The target was a NifU family protein from Bacteria, and the binder was an antibody Fv, with its heavy chain written HC, its light chain LC, and each chain numbered sequentially.

Target sequence: MSIEDEKLFDEVKKVIEREIRPIIEADGGRIMLRKVDSGVVYVSLSGACAGCPGAVMTLRGGVERILKMRIKEVKAVKLA

Starting binder sequence: VH: EVQLVESGGGLVQPGGSLRLSCAASGFSIWFYFIHWVRQAPGKGLEWVASIISVVDRTYYADSVKGRFTISADTSKNTAYLQMNSLRAEDTAVYYCARGLWFTGLDYWGQGTLVTVSS VL: DIQMTQSPSSLSASVGDRVTITCRASQSIGSALAWYQQKPGKAPKLLIYSASTLQSGVPSRFSGSRSGTDFTLTISSLQPEDFATYYCQQRYTLLLTFGQGTKVEIK

Structure prediction before any mutation:
Amino acid sequence: MSIEDEKLFDEVKKVIEREIRPIIEADGGRIMLRKVDSGVVYVSLSGACAGCPGAVMTLRGGVERILKMRIKEVKAVKLA
Amino acid sequence: EVQLVESGGGLVQPGGSLRLSCAASGFSIWFYFIHWVRQAPGKGLEWVASIISVVDRTYYADSVKGRFTISADTSKNTAYLQMNSLRAEDTAVYYCARGLWFTGLDYWGQGTLVTVSS
Amino acid sequence: DIQMTQSPSSLSASVGDRVTITCRASQSIGSALAWYQQKPGKAPKLLIYSASTLQSGVPSRFSGSRSGTDFTLTISSLQPEDFATYYCQQRYTLLLTFGQGTKVEIK
Repeated sequence: MSIEDEKLFDEVKKVIEREIRPIIEADGGRIMLRKVDSGVVYVSLSGACAGCPGAVMTLRGGVERILKMRIKEVKAVKLA
Repeated sequence: EVQLVESGGGLVQPGGSLRLSCAASGFSIWFYFIHWVRQAPGKGLEWVASIISVVDRTYYADSVKGRFTISADTSKNTAYLQMNSLRAEDTAVYYCARGLWFTGLDYWGQGTLVTVSS
Repeated sequence: DIQMTQSPSSLSASVGDRVTITCRASQSIGSALAWYQQKPGKAPKLLIYSASTLQSGVPSRFSGSRSGTDFTLTISSLQPEDFATYYCQQRYTLLLTFGQGTKVEIK
């Protein structure tokens, strides 16, 4: 992981903890930051409803838009 | 406090149009699903349409596809249901509801009555 | 479309009775099912989500369970305020569907 990826990981982690996790946890879900690779952020998303793939994929898109709004170096969010 | 308030219901002739509003407070509609669910007199609940503004996506029941359009104005924290080509079977109380990502529809408005009659 | 078949369509019970309502999905939906209570003239109220998780503020006499594609709402000891119609609803897809409802009447 490059120095740039390490810095981006830390920035992404802060936004996740401050702005995203509270929303997801109030909804009974979980988010975990897995890695950052060349502007691509890898997260795992899960919830109390383990069989809700439509909601999980849509939430991935929402996390992506939030991170891109806060951190211009974020290119995409993928599920890991 | 989370609240949803529907407005815009009324009496309309078949083939007419009506726009419903769902004013939200206590949360941002940008991050959550807003659903329209209707209930015909003496009948059960029927999902109509949904919007999730953060990803710019909308979803429609087959019974209303092509006739109804859901939209949102996040600066006013308000969702809308434009109903065109109305039919008698569209007569119902229309509720808007907030949908969470993993839970059910946890907050509902009071409903607004739409009557489609000659 | 995922169809939710709810039974019975209505029932009558006495205060203190154990009441069971079932809902069957037309395909596997995992635990992606919610239960709602609706009293006459009111909007529905979320009771249970993810098949078995109780919504905040819902009395503990309500419980939900899953066996495959069969889902059950149980009221362990029926109270007068539980007179209502109950709906199940799947959230496996973003094209939501409700069961047809179960009316519970208290004698």

Every structure and every binding outcome below was computed, not measured, so each effect should be read as a prediction from modelled structures.

The first candidate carried two substitutions, HC Phe102Lys and LC Ala32Asn. In the starting design, HC Phe102 packed against target residues Asp27, Gly29, Ser46, Gly47, Val56 and Leu59, and its backbone hydrogen-bonded to Asp27. LC Ala32 only grazed target Cys49, Gly51 and Cys52. The pair was predicted to diminish binding by a large margin, and the starting design was kept. Neither new side chain could be placed with confidence. A likely reason is that a long charged chain replaced an aromatic ring in a broad packing contact, though the share owed to Asn32 is unknown.

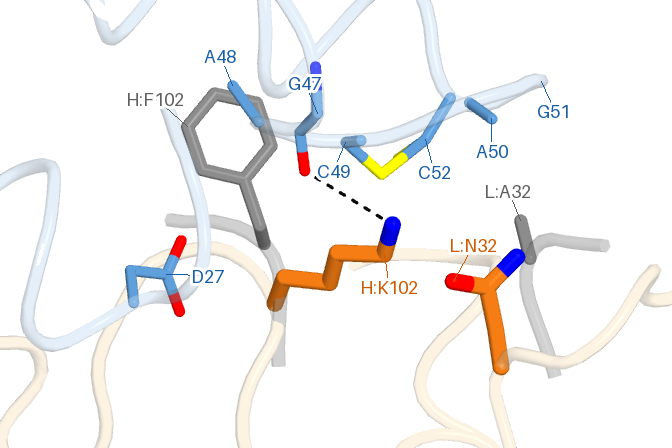
HC Phe102Lys and LC Ala32Asn near target residues Asp27, Gly47, Ala48, Cys49, Ala50, Gly51 and Cys52, with old side chains gray, new ones orange and target residues blue. In every panel, a dashed line is a polar contact in that particular model; the discussion ignores those that don't recur across predictions.

The next candidate had one substitution, HC Tyr32His. Tyr32 made just a light contact with target Ile23. Predicted binding was stronger, and His32 was carried forward into the best design so far. The new side chain touched Ile23 as lightly as the old one had. Nearby, HC Trp101 began to pack on target Asp27, while HC Phe102 lost its packing on Asp27 and Val56, and HC Thr103 lost a backbone hydrogen bond to Asp27. These contacts do not explain the gain.

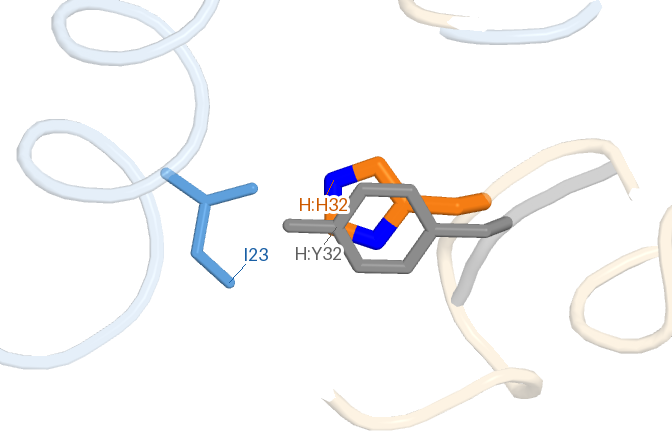
HC Tyr32His beside target Ile23.

HC Leu100Ser and LC Gly30Ser were then tried together. HC Leu100 packed against target Asp27, and LC Gly30 had no steady contact with the target. The calculation favored this candidate strongly, and both serines joined the best design so far. HC Ser100 made only a slight contact with Asp27, but two neighbors now engaged that acid: HC His32 through a hydrogen bond and HC Arg98 through a salt bridge. HC Phe102 also packed on target Ile24. LC Ser30 lightly touched Ala50 and Gly51, while LC Ser50 lost its hydrogen bond to the backbone of Cys49. Replacing a greasy side chain beside an acid with a small polar one probably suited the site, but the two substitutions were not separated.

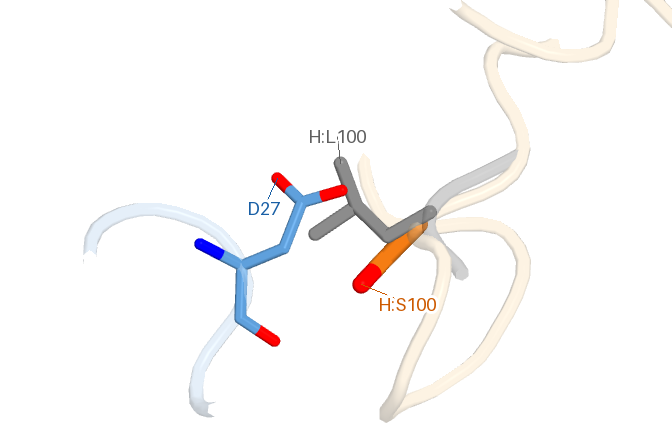
HC Leu100Ser beside target Asp27.

LC Leu94Asn came next, alone. Leu94 packed on target Gly54. The candidate scored about level with the best design so far, which stayed unchanged. Asn94 kept the packing on Gly54 and added a hydrogen bond to target Thr58. LC Ser50 regained its hydrogen bond to the backbone of Cys49, LC Arg91 packed on Cys49, and LC Tyr92 formed a backbone-to-backbone hydrogen bond with Gly54. The polar side chain evidently fit here, yet the added contacts brought no clear predicted gain.

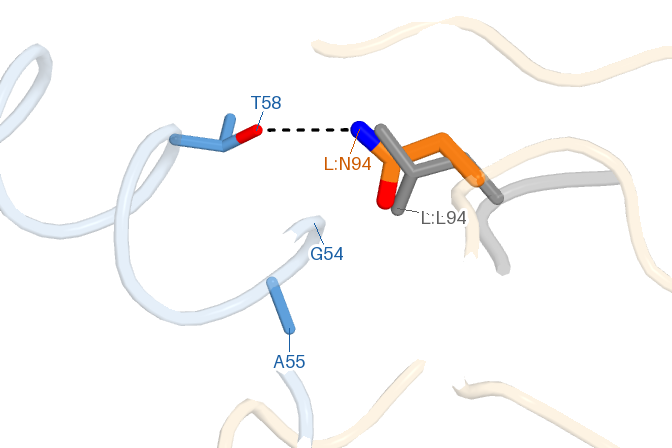
LC Leu94Asn near target residues Gly54, Ala55 and Thr58.

Another candidate combined HC Phe31Tyr with LC Tyr92His. In the best design so far, HC Phe31 packed against target Ile23, Leu59, Gly62 and Ile66, while LC Tyr92 packed on Gly51 and Pro53. Predicted binding was much weaker, and neither substitution was kept. HC Tyr31 held on to Ile23 and Ile66 but lost Leu59 and Gly62. LC His92 still packed on Pro53 and exchanged its packing on Gly51 for a hydrogen bond to that residue's backbone. HC Val54 shifted its packing from Arg65 to Ile66, and HC Phe102 lost Gly28. The added hydroxyl at HC 31 may have sat poorly among nonpolar neighbors, but the histidine could share the blame.

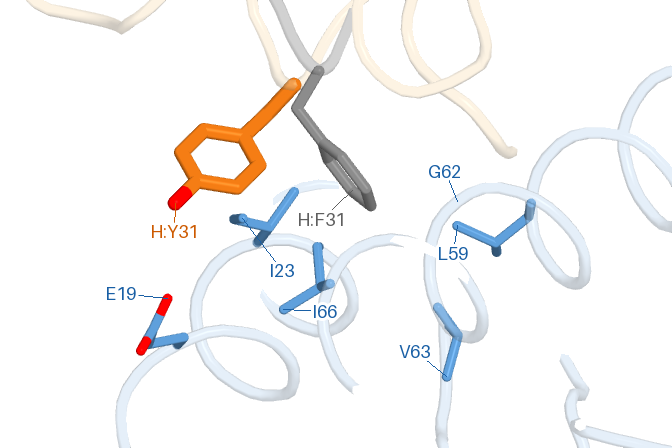
HC Phe31Tyr near target residues Glu19, Ile23, Leu59, Gly62, Val63 and Ile66.

HC Phe31Ser and HC His32Ser were introduced together. Phe31 had the four packing contacts just described, and His32 hydrogen-bonded to target Asp27. This candidate fell far below the best design so far in predicted binding, and it was set aside. The model could not place either serine reliably. Serine is too small and polar to replace the packing of a phenylalanine, which probably accounts for part of the loss; how much came from His32 cannot be told.

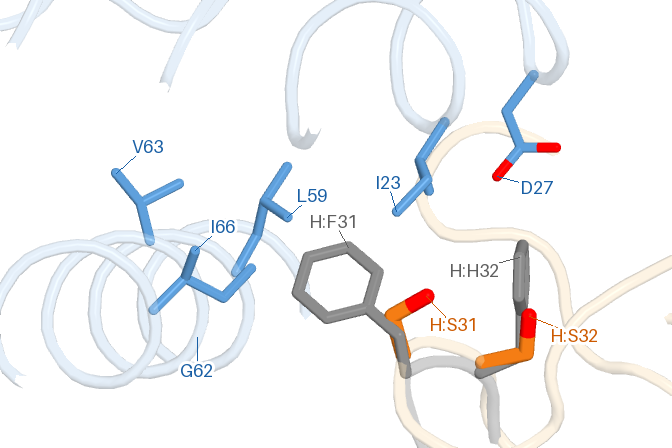
HC Phe31Ser and HC His32Ser near target residues Ile23, Asp27, Leu59, Gly62, Val63 and Ile66.

HC Phe31Ile was paired with LC Ala32Phe. Phe31 still packed on target Ile23, Leu59, Gly62 and Ile66, and LC Ala32 brushed Ala50 and Gly51. The calculation heavily disfavored the pair, so the best design so far stood. HC Ile31 kept only Ile23. LC Phe32, by contrast, packed on Gly51, Cys52 and Pro53, and HC Phe102 lost Gly28. Isoleucine is nonpolar but smaller than phenylalanine, which likely left the helix surface less well covered; the larger light-chain contact did not make up for it.

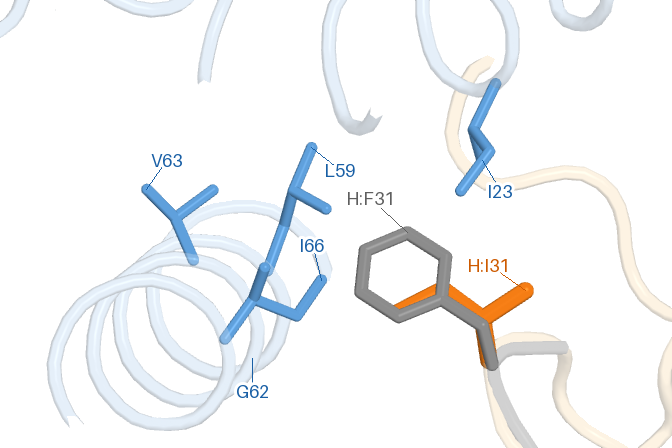
HC Phe31Ile near target residues Ile23, Leu59, Gly62, Val63 and Ile66.

HC Arg98Asp reversed a charge. Arg98 formed a salt bridge with target Asp27. Predicted binding dropped by a wide margin, and Arg98 was retained. Asp98 had no steady contact with the target. HC His32 lost its hydrogen bond to Asp27, and HC Trp30 and HC Val54 both stopped packing on Arg65. Some new hydrogen bonds appeared, from the backbone of HC Ser53 to Arg65 and from the side chains of LC Ser30 and LC Ser50 to the backbones of Ala50 and Cys49, but they did not compensate. The likely cause is simple: an attraction between opposite charges became a repulsion between like ones.

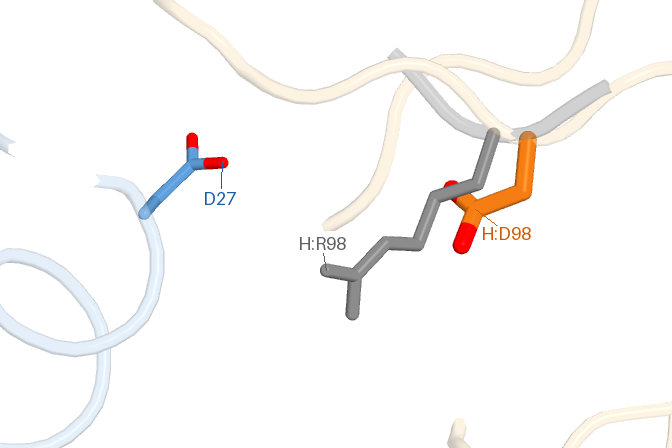
HC Arg98Asp beside target Asp27.

HC Asp56Phe and HC Phe102Tyr were tested as a pair. Asp56 made a salt bridge with target Arg65, and Phe102 packed against Ile24, Asp27, Gly28, Gly29, Ser46, Gly47 and Leu59. The candidate scored below the best design so far and was not adopted. Phe56 still packed on Arg65, but without the salt bridge. Tyr102 preserved all of the packing and added a hydrogen bond to the backbone of Ser46. Losing a negative charge opposite an arginine may explain the weaker prediction, although the tyrosine was not tested separately here.

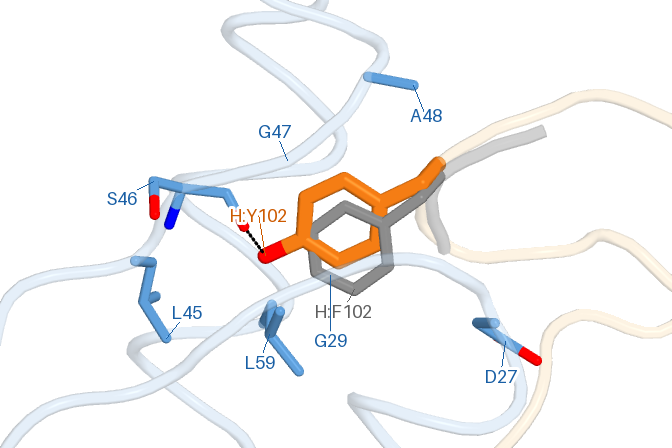
HC Phe102Tyr near target residues Asp27, Gly29, Leu45, Ser46, Gly47, Ala48 and Leu59.

HC Ile52Gln was a lone substitution. Ile52 packed on target Thr58. Binding was predicted to diminish greatly, and Ile52 stayed. Gln52 in fact kept the packing on Thr58 and gained a hydrogen bond to it, and HC Ser100 hydrogen-bonded to Asp27. Against this, HC Phe31 lost Gly62, HC Phe33 lost Thr58, and HC His32 lost its hydrogen bond to Asp27. A polar side chain in place of a nonpolar one may have disturbed the neighboring aromatic residues, at a cost the new hydrogen bonds did not repay.

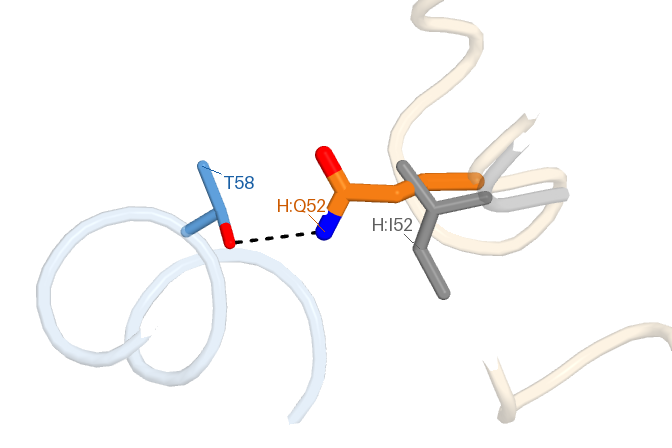
HC Ile52Gln beside target Thr58.

LC Ala32Val enlarged a small nonpolar side chain. Ala32 had only light contact with target Ala50 and Gly51. There was no clear change in predicted binding, and the best design so far was left as it was. Val32 packed on Gly51 and Cys52. The modest extra bulk seemed to be accepted, but the added packing earned nothing noticeable.

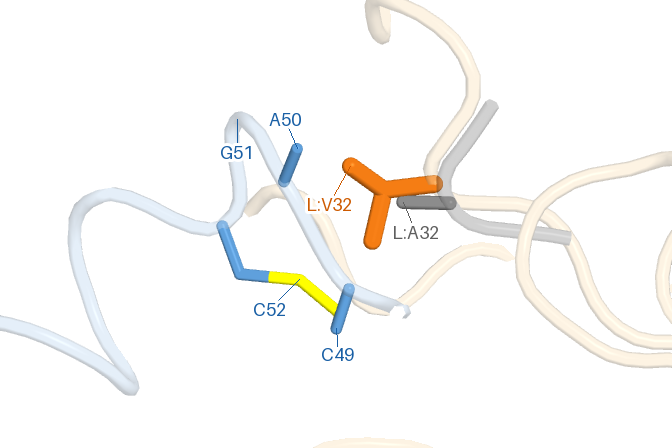
LC Ala32Val near target residues Cys49, Ala50, Gly51 and Cys52.

HC Thr103Lys and LC Arg91Gln were combined. Thr103 lightly touched target Asp27, and Arg91 lightly touched Cys52. Predicted binding was essentially unchanged, so neither was carried forward. HC Lys103 packed on Asp27 and Gly28 and hydrogen-bonded to the backbone of Ala26, while LC Gln91 kept the same faint contact with Cys52. HC Phe102 gained a backbone-to-backbone hydrogen bond with Asp27 but lost Ile24. A positive charge near Asp27 looks chemically reasonable, yet no net benefit was predicted, and opposing effects of the two substitutions could be hidden.

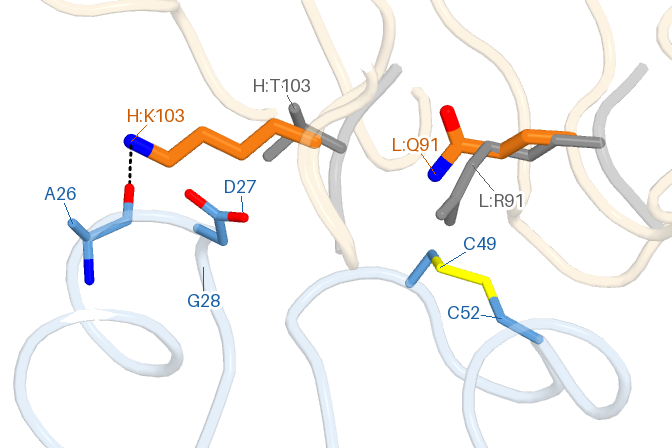
HC Thr103Lys and LC Arg91Gln near target residues Ala26, Asp27, Gly28, Cys49 and Cys52.

HC Trp30Met was tried by itself. Trp30 packed on target Arg65, Ile66 and Met69. The calculation disfavored the change, and Trp30 was kept. Met30 had no steady contact with the target, and HC Phe31 lost its packing on Leu59 and Gly62. HC Val54 picked up Ile66, a small return. The loss of a broad aromatic surface is the probable reason.

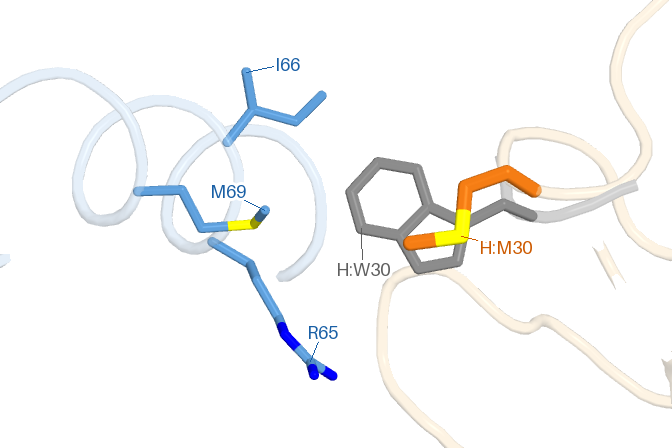
HC Trp30Met near target residues Arg65, Ile66 and Met69.

HC Phe31Ile returned, this time with HC Phe102Tyr. Phe31 packed on target Ile23, Leu59, Gly62 and Ile66, and Phe102 on Ile24, Asp27, Gly28, Gly29, Ser46, Gly47 and Leu59. Predicted binding was weaker, and the best design so far remained in place. Ile31 again kept only Ile23. Tyr102 exchanged Gly28 for Cys49 and gained a hydrogen bond to the backbone of Ser46. The smaller side chain at position 31 probably contributed to the loss, but the pairing leaves its share open.

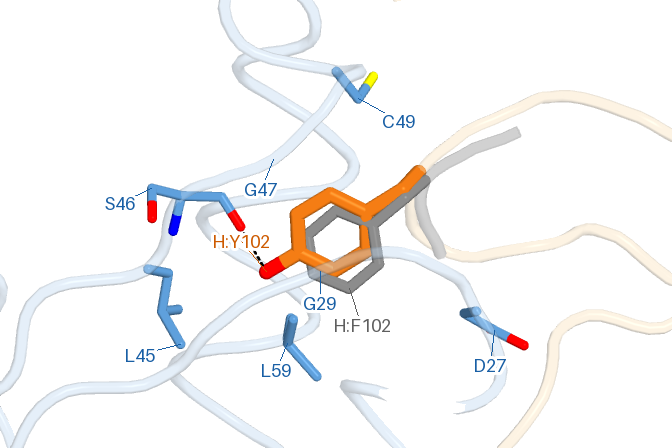
HC Phe102Tyr near target residues Asp27, Gly29, Leu45, Ser46, Gly47, Cys49 and Leu59.

HC Phe102Met tested that second position alone. Phe102 had the same seven packing contacts as before. The candidate was predicted to bind about as well as the best design so far, and Phe102 was retained. Met102 packed only on Asp27, Gly28 and Gly29, while LC Ser30 began to pack on Gly51. So many lost contacts would suggest a penalty, and the contacts do not explain why none was predicted. Methionine is at least also large and nonpolar.

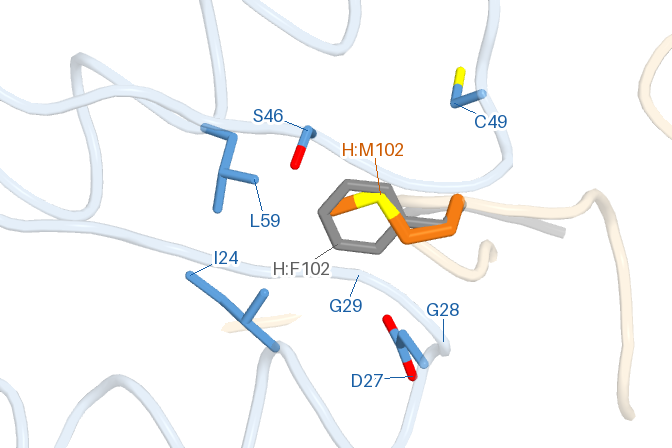
HC Phe102Met near target residues Ile24, Asp27, Gly28, Gly29, Ser46, Cys49 and Leu59.

HC Gly99Met was joined with LC Leu94Asn, the light-chain substitution seen earlier. Gly99 had no steady target contact, and Leu94 packed on target Gly54. Predicted binding was stronger, and both changes entered the best design so far. HC Met99 still had no steady contact. LC Asn94 packed on Gly54, hydrogen-bonded to its backbone and also hydrogen-bonded to Thr58. LC Arg91 packed on Cys49, and LC Tyr92 made a backbone-to-backbone hydrogen bond with Gly54. Since Asn94 alone had brought no clear change, Met99 or the combination may matter, but the contacts do not show how.

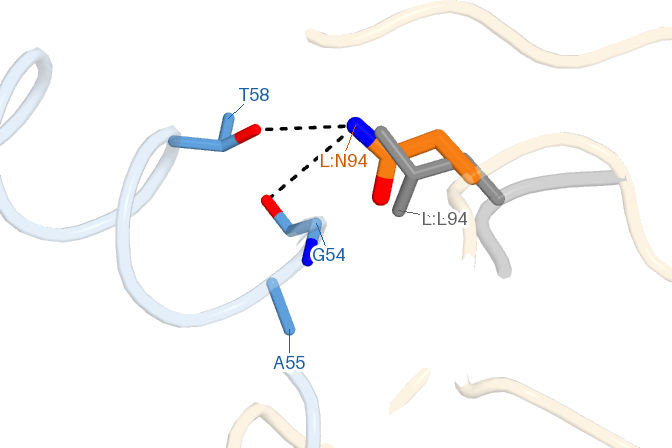
LC Leu94Asn near target residues Gly54, Ala55 and Thr58.

The overall best was this last candidate, with HC Tyr32His, Gly99Met and Leu100Ser and LC Gly30Ser and Leu94Asn. Its binding was predicted to be far stronger than that of the starting design.

Final binder sequence: VH: EVQLVESGGGLVQPGGSLRLSCAASGFSIWFHFIHWVRQAPGKGLEWVASIISVVDRTYYADSVKGRFTISADTSKNTAYLQMNSLRAEDTAVYYCARMSWFTGLDYWGQGTLVTVSS VL: DIQMTQSPSSLSASVGDRVTITCRASQSISSALAWYQQKPGKAPKLLIYSASTLQSGVPSRFSGSRSGTDFTLTISSLQPEDFATYYCQQRYTNLLTFGQGTKVEIK

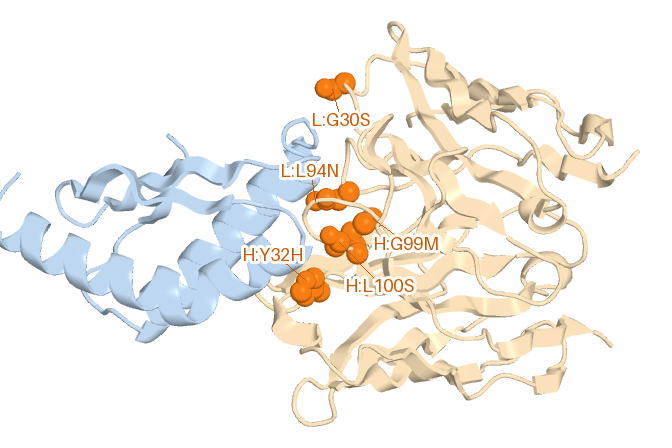
The whole final complex, with the target pale blue, the binder pale orange and the side chains that differ from the start shown as orange spheres.

Taken together, the predictions favor a binder that covers the target's helical surface with nonpolar side chains and meets its charged residues with opposite charges. At HC 31, phenylalanine packed across Ile23, Leu59, Gly62 and Ile66; tyrosine, serine and isoleucine all appeared in weaker candidates, though always beside another substitution. HC 30 favored tryptophan over methionine against Arg65, Ile66 and Met69, and HC 52 favored isoleucine over glutamine at Thr58, even though glutamine could hydrogen-bond there.

Target Asp27 favored a positive partner, and HC Arg98 was the clearest case, because aspartate there was strongly disfavored on its own. Serine at HC 100 and histidine at HC 32 accompanied predicted gains near the same acid, but serine arrived with a second change and the benefit of histidine was not explained by its first contacts. Target Arg65 was matched by HC Asp56, which is best kept acidic, with the caution that its replacement was tested only in a pair.

HC 102 favored a large nonpolar side chain: phenylalanine and methionine were predicted to be about equal, lysine appeared in a much weaker pair, and tyrosine remains unresolved. On the light chain, asparagine at position 94 suited Gly54 and Thr58 without a clear benefit of its own, and position 32 tolerated valine. The changes to avoid are a negative charge facing Asp27, a polar residue at HC 52, and the loss of aromatic bulk at HC 30 and, more tentatively, HC 31. More contacts did not reliably mean stronger predicted binding.